Substitutions in a minibinder against a CheY-like protein

The target is a CheY-like chemotaxis protein from Alphaproteobacteria, possibly a single domain of it.

Target sequence: MLIIEDEPRIALMIQDALEEVGATSFSFALTENEAVQMAEVQRPAVISADVQLLEGTGPAAVERIYAALGRIPAMFVTGNPDMCEPSYGCEILEKPVTLHQIQAAFERIAPAEVLQAIFKAASGPA

Starting binder, 65 residues: NLSLKEAAYRIRKILNLMRKYTKTYARLYSDPSKSPEERERLLRDYIEKMEDFFEMMEDVLRRAQ

Computed backbone of the complex, before any changes:
Amino acid sequence: MLIIEDEPRIALMIQDALEEVGATSFSFALTENEAVQMAEVQRPAVISADVQLLEGTGPAAVERIYAALGRIPAMFVTGNPDMCEPSYGCEILEKPVTLHQIQAAFERIAPAEVLQAIFKAASGPA
Amino acid sequence: NLSLKEAAYRIRKILNLMRKYTKTYARLYSDPSKSPEERERLLRDYIEKMEDFFEMMEDVLRRAQ
């Protein structure tokens, strides 16, 4: 999971929300360039991105990641939903957000194999 | 109300993210292409973000009693 977010409270809220539904392995990027670099080092299964970053933008980061690695399920957590391009084909969550909204969006966009792995681990053999 | 184990985990997550923020801001602040105004803004923003991290850690400790 790659979280592209420069606001500490939002970054941790996203991590907390997704840990509750069984996601593991989180990477954080604060700038557009960091996000692209980190995705190229280790392809994320899911991306969460803000629109505006410390440097650059989330939409530009996602577009560059898609050009390098192909499409990856993504959600945007933003105060400016109108700035997201339709070509991303992604979930858009308008700030302020709740843990439940983040979890619901993740469940809608995450690959079936990721969700099945999470469900299997949470339920156990019994 | 948090167990001590849960509180310790939350504090560790905050500290790990603080380290990431510090590393990124230090790199940006040292960029010779930055204007003095940009550097001033980065410093103020960094301090504000660190205050947020401190408040979050205080909340965790308060809930852990």

All structures and effects described here are a model's predictions, plausible but untested by experiment.

Is complex formation favoured or disfavoured by Lys20Ile, Tyr21Lys and Met56Phe in the starting binder, the initial baseline? Strongly disfavoured, by prediction. In the first helix, Ile20 gives up a salt bridge to target Glu34, while Lys21 keeps only part of tyrosine's hold on the target's Asp6 loop. Phe56, in the second helix, keeps methionine's partners. Losing the ring at 21 may matter, but no substitution is isolated.

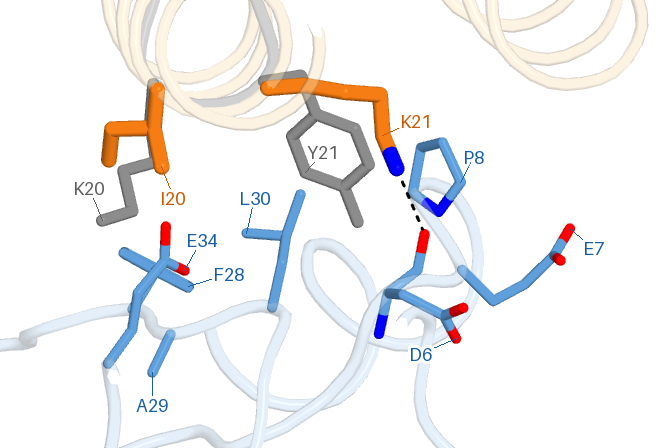
Tyr21Lys and Lys20Ile near target Asp6, Pro8, Phe28 and Glu34, with old side chains gray, new ones orange and target residues blue. In every panel, a dashed line is a polar contact in that particular model; the text goes by what most predictions agree on, which may be fewer bonds.

Should Ile14Leu with Thr24Met and Asp52Lys be considered a gain-of-binding variant? No, it is predicted to lose binding. Leu14 meets target Leu12, and Lys52 trades a salt bridge with target Arg9 for one with Glu7. Met24 cannot keep threonine's hydrogen bond to target Glu34, and binder Arg27 loses its bridge there too, which may outweigh the gains.

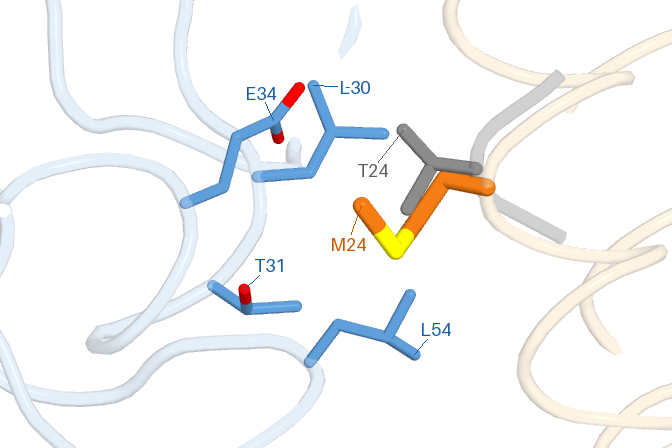
Thr24Met beside target Leu30, Thr31 and Glu34.

What would you expect from Tyr21Phe with Pro36Ser? Expect stronger binding, probably; this becomes the baseline. Phe21 loses the hydrogen bonds to the backbone of target Glu5, Asp6 and Glu7, but still rests against Asp6, Pro8 and Leu30. Burying a hydroxyl means stripping away its water, a cost those bonds may not repay. Position 36 lies off the interface, though an indirect contribution is possible.

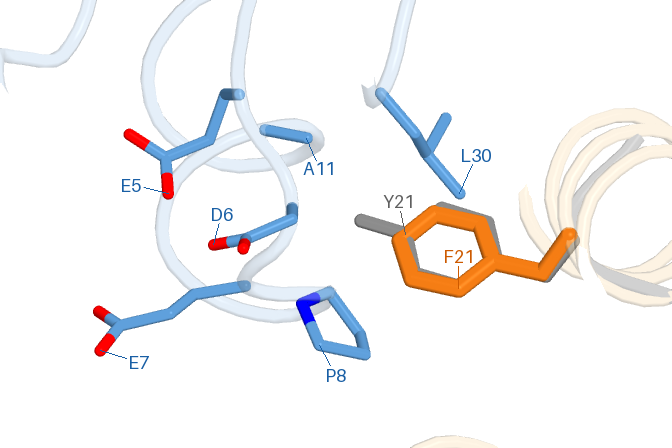
Tyr21Phe among target Glu5, Asp6, Glu7, Pro8 and Leu30.

Do Leu28Phe and Glu55Gln favour binding or disfavour it? They are predicted to disfavour it. The binder's new ring adds target Thr31 to its contacts with Leu54 and Glu55. However, neutral Gln55 cannot form a salt bridge with target Arg9, and binder Lys34 loses its bridge to target Glu55. The lost charge pairs are a plausible cause.

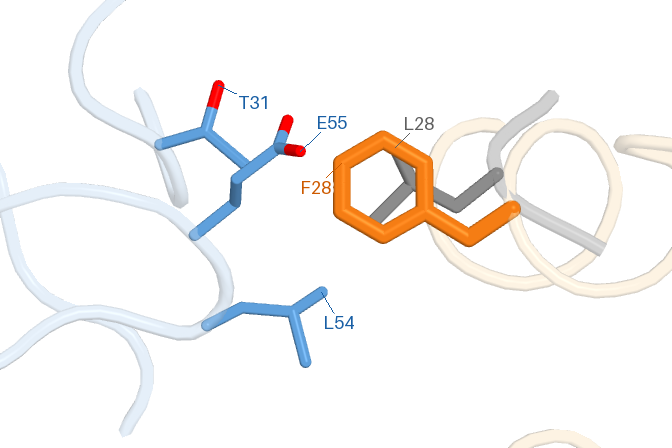
Leu28Phe beside target Thr31, Leu54 and Glu55.

Is complex formation helped or hindered by Ala8Ile, Lys20Val and Asp52Ile? Neither; the prediction hardly moves, and the baseline stays. Position 8 remains clear of the target. Val20 keeps target Phe28 but loses Leu30 and the Glu34 salt bridge, while Ile52 replaces its bridge to target Arg9 with nonpolar contact. Both bridges seem dispensable, unless new packing compensates.

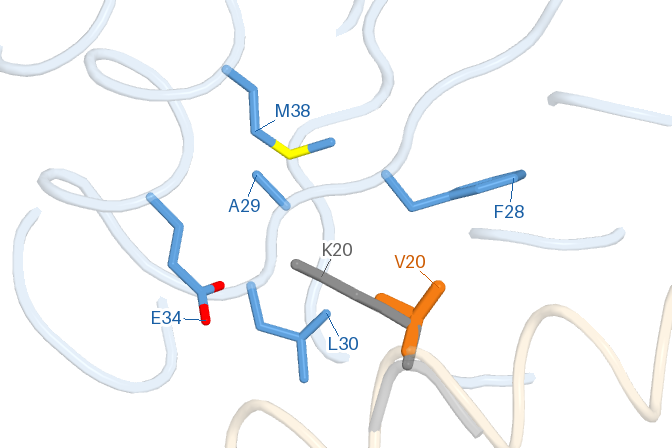
Lys20Val near target Phe28, Leu30 and Glu34.

Does Ile14Trp with Lys20Asn and Lys34Tyr count as a gain-of-binding variant? No, the predicted loss is large. Trp14 reaches target Leu12, but short, polar Asn20 lets go of target Phe28, Leu30 and Glu34. In the binder's loop, Tyr34 offers target Glu55 a hydrogen bond in place of a salt bridge. Either loss could contribute, as could tryptophan's bulk.

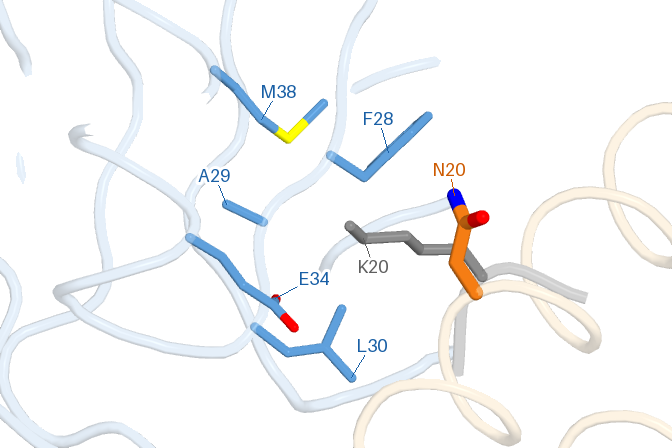
Lys20Asn near target Phe28, Leu30 and Glu34.

What would you expect if the binder carried Tyr9Arg, Tyr25Phe and Arg27Lys? Expect weaker binding, likely. Binder Arg9 forms a salt bridge with target Glu19, where tyrosine offered a hydrogen bond and packing. But Phe25 leaves target Leu30 and Leu54, and Lys27 leaves Glu34, so two chemically conservative substitutions may prove costly.

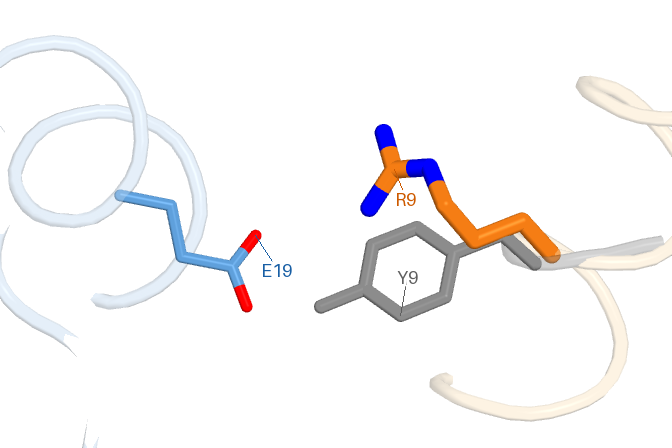
Tyr9Arg beside target Glu19.

Do Thr24Ser, Phe53Ile and Phe54Val favour binding or disfavour it? Neither, the model suggests. Ser24 retains a hydroxyl and its hydrogen bond to target Glu34, Ile53 covers target Pro8 as phenylalanine did, and position 54 stays out of contact. The essential chemistry seems preserved, and the baseline is unchanged.

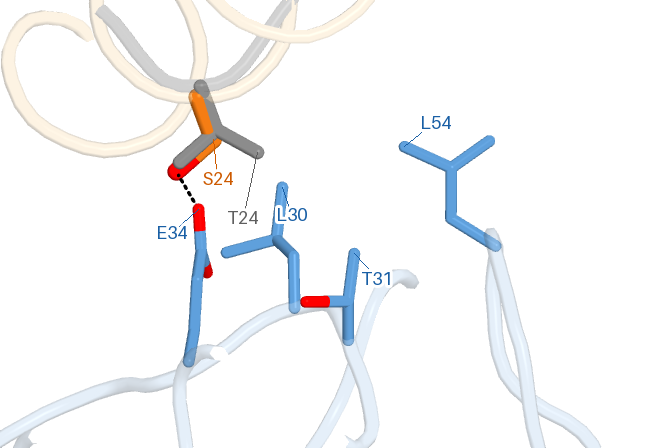
Thr24Ser beside target Leu30 and Glu34.

Is complex formation favoured or disfavoured by Lys20Arg, Phe21Met and Met56Glu? Heavily disfavoured, in the model. Arg20 reaches target Met38 but drops the Glu34 bridge, and Met21 loses target Asp6. Glu56 keeps only Leu12 of the target's Pro8, Arg9 and Leu12 patch. Losing a ring and placing a charge against a nonpolar surface are both reasonable suspects.

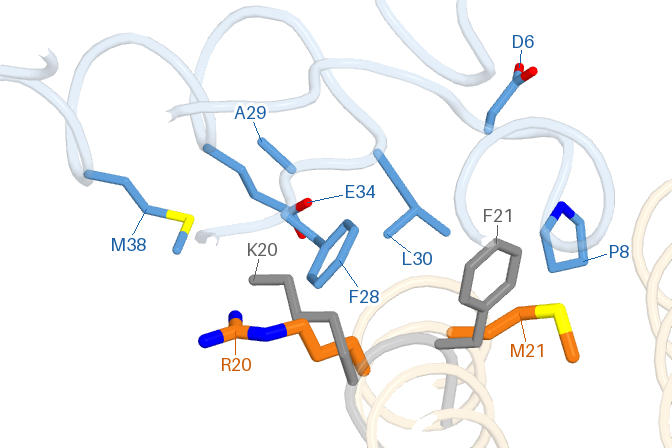
Lys20Arg and Phe21Met near target Asp6, Pro8, Leu30, Glu34 and Met38.

Should Leu28Ile with Glu55Asp be considered a gain-of-binding variant? No, predicted binding is neutral, so neither is kept. Ile28 still lies against target Leu54 and Glu55, and binder Asp55 still pairs with target Arg9. Unlike the earlier trial at these positions, this one preserves both size at 28 and charge at 55.

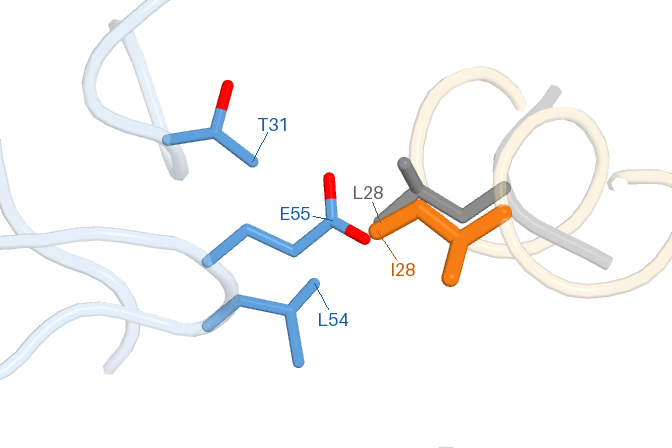
Leu28Ile beside target Leu54 and Glu55.

What would you expect from Phe21Tyr with Thr24Ile? Expect binding to weaken. Tyr21 regains hydrogen bonds to the backbone of target Asp6 and Glu7, but reverses part of the earlier improving pair. Ile24 cannot hydrogen-bond to target Glu34, and binder Arg27 loses its bridge, just as with Met24. Either substitution could be responsible.

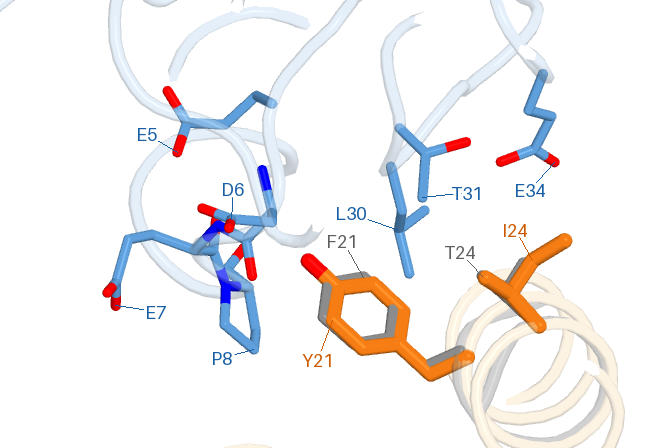
Phe21Tyr and Thr24Ile near target Asp6, Glu7, Leu30 and Glu34.

Do Lys13Phe and Leu17Arg favour binding or disfavour it? They sharply disfavour it, according to the prediction. The model cannot place this binder reliably, so its new contacts are unknown. In the baseline, Lys13 pairs with target Asp16 and Glu19, and Leu17 nestles against target Leu12 and Phe28. The substitutions presumably mismatch both sites, removing charge beside acids and adding it beside nonpolar groups.

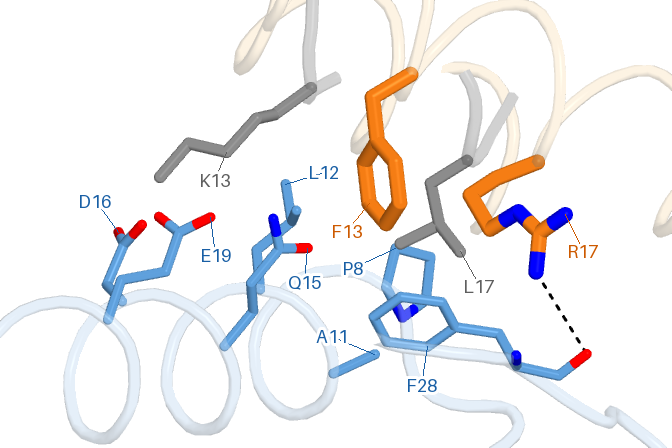
Lys13Phe and Leu17Arg with target Leu12, Asp16, Glu19 and Phe28.

Is complex formation helped or hindered by Lys34Leu and Lys49Arg? Hindered, by prediction. Arg49, in the second helix, gains a salt bridge and a backbone hydrogen bond with target Asp6, while Leu34 loses hold of target Glu55. That lost bridge is the more evident explanation, although arginine's added contacts need not be beneficial.

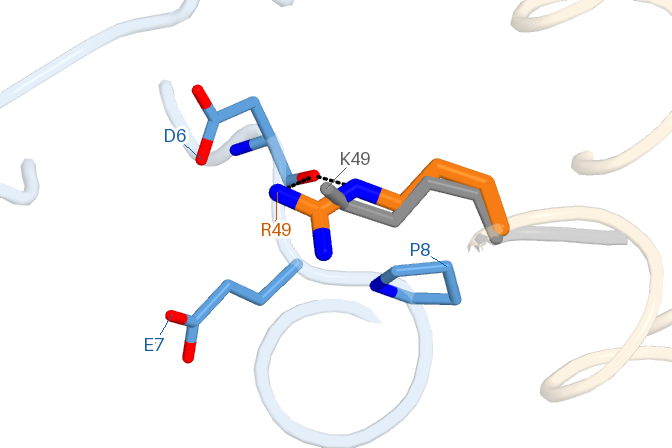
Lys49Arg beside target Asp6, Glu7 and Pro8.

Does Lys13Asn with Leu17Asn count as a gain-of-binding variant? No, it loses binding in the model. Asn13 makes hydrogen bonds to target Gln15 and Glu19 in place of salt bridges to Asp16 and Glu19. Asn17 also bonds to Gln15, but sets a polar amide against target Leu12 and Phe28. These bonds seem poor substitutes for charge pairing and hydrophobic burial.

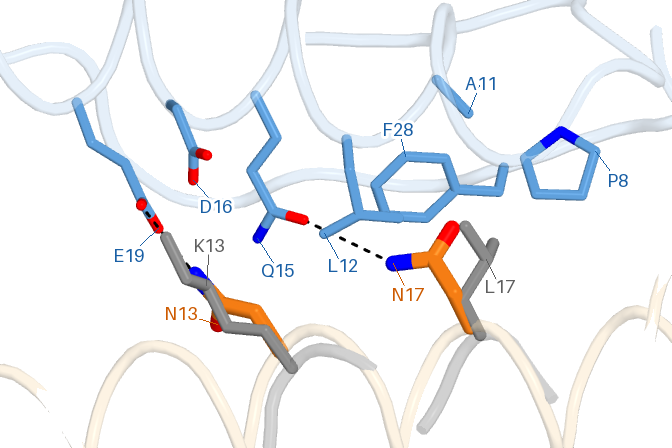
Lys13Asn and Leu17Asn near target Leu12, Gln15, Asp16, Glu19 and Phe28.

What would you expect if the binder carried Ser36Glu and Asp52Thr? Expect roughly unchanged binding, leaving the baseline in place. Position 36 stays away from the target. Thr52 lies against target Pro8 and Arg9 without aspartate's salt bridge, again suggesting that 52 needs no negative charge.

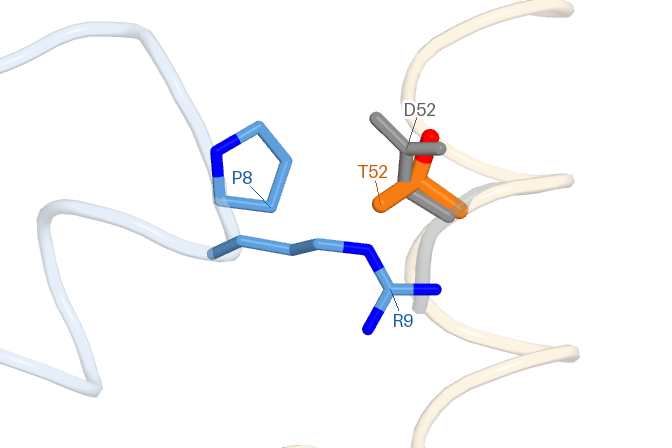
Asp52Thr beside target Pro8 and Arg9.

Do Thr24Ser and Asp45Ile favour binding or disfavour it? Neither, it seems from the prediction, and they are not retained. Ser24 loses its packing against target Leu30 but holds the hydrogen bond to Glu34, suggesting that the hydroxyl matters more than the methyl. Position 45 only grazes target Leu54, before and after.

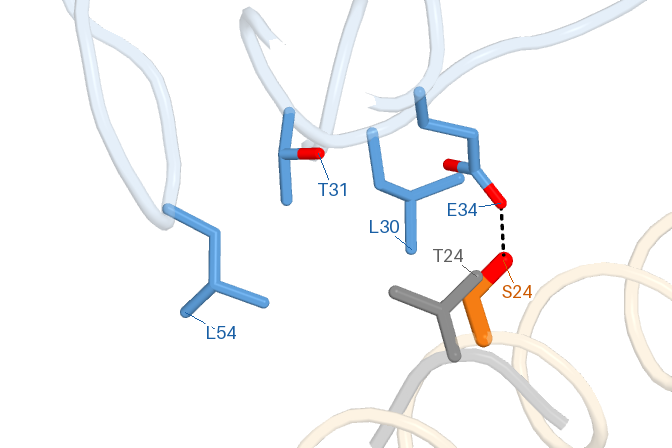
Thr24Ser near target Leu30 and Glu34.

Is complex formation favoured or disfavoured by Phe21Asn and Phe53Arg? The model finds it greatly disfavoured. Asn21 keeps target Leu30 but loses Asp6 and Pro8, while Arg53 still touches Pro8 but brings a charge to it. Both substitutions remove a nonpolar cover from that proline, which probably explains the drop.

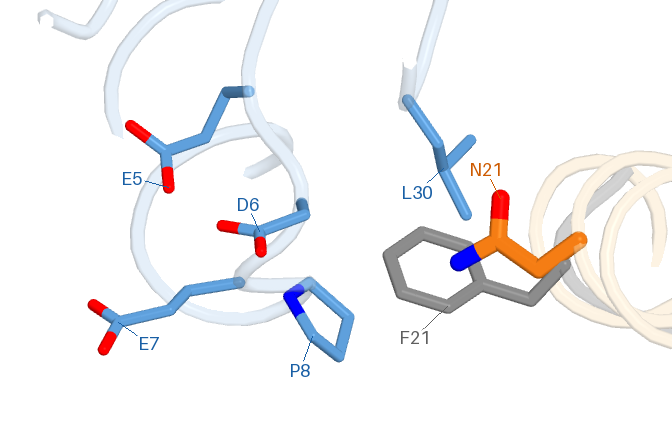
Phe21Asn near target Asp6, Pro8 and Leu30.

Should Arg10Gly with Asp52Thr and Phe53Ile be considered a gain-of-binding variant? Yes, it gains predicted binding and becomes the baseline. Position 10 has no stable contact either way, Thr52 trades its predecessor's bridge to target Arg9 for packing, and Ile53 stays on target Pro8. Binder Asp59 now pairs with Arg9, and binder Lys13 and Ile14 settle against target Leu12. Thr52 and Ile53 each appeared in neutral trials, so Gly10 or the combination may be responsible; the contacts cannot say which.

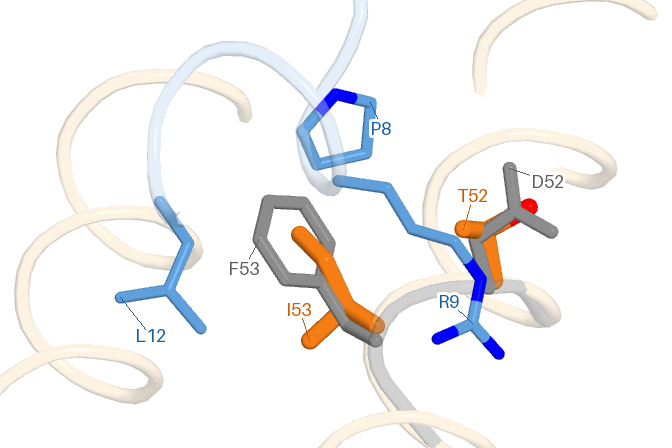
Asp52Thr and Phe53Ile near target Pro8, Arg9 and Leu12.

What would you expect from Gly10Glu with Lys20Val? Expect about the same binding, so the baseline stands. Glu10 sits near the like charge of target Asp16, and Val20 only brushes target Phe28 and Leu30, losing lysine's backbone hydrogen bond and Glu34 bridge. The contacts do not explain why this costs so little, though Val20 was tolerated before.

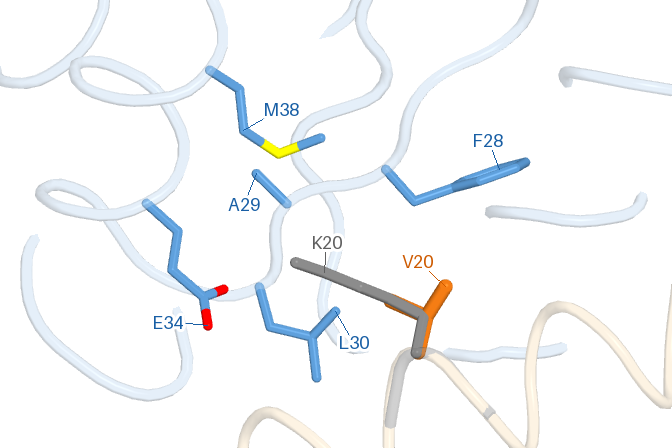
Lys20Val near target Phe28, Leu30 and Glu34.

The best design carries Arg10Gly, Tyr21Phe, Pro36Ser, Asp52Thr and Phe53Ile. It is predicted to bind better than the start, with a confidently modelled interface.

Final binder: NLSLKEAAYGIRKILNLMRKFTKTYARLYSDPSKSSEERERLLRDYIEKMETIFEMMEDVLRRAQ

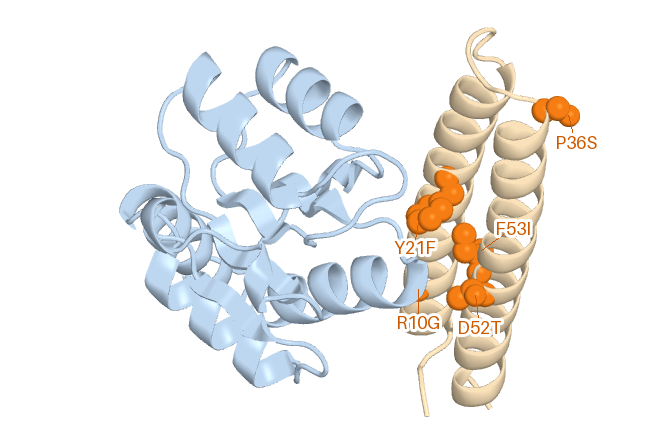
The final complex, with the target pale blue, the binder pale orange and side chains that differ from the start as orange spheres.

The predictions favor a nonpolar centre edged with complementary charges, although every position was tested alongside others. In the centre, they favor binder Leu17 against target Leu12 and Phe28, Phe21 against target Pro8 and Leu30, and Ile53 or Phe53 with Met56 around target Pro8. Nearby, binder Tyr25 and a leucine or isoleucine at 28 cover target Leu54.

At the edges, they favor binder Lys13 for target Asp16 and Glu19, Arg27 and a small hydroxyl side chain at 24 for target Glu34, and Lys34 for target Glu55. Target Arg9 is suited by an acid at binder position 55, joined by Asp59, while 52 can be uncharged and 20 tolerates valine.

The changes to avoid, on these predictions, are polar or charged side chains at 17, 21, 53 and 56, loss of the hydroxyl at 24, and loss of charge at 13, 34 or 55.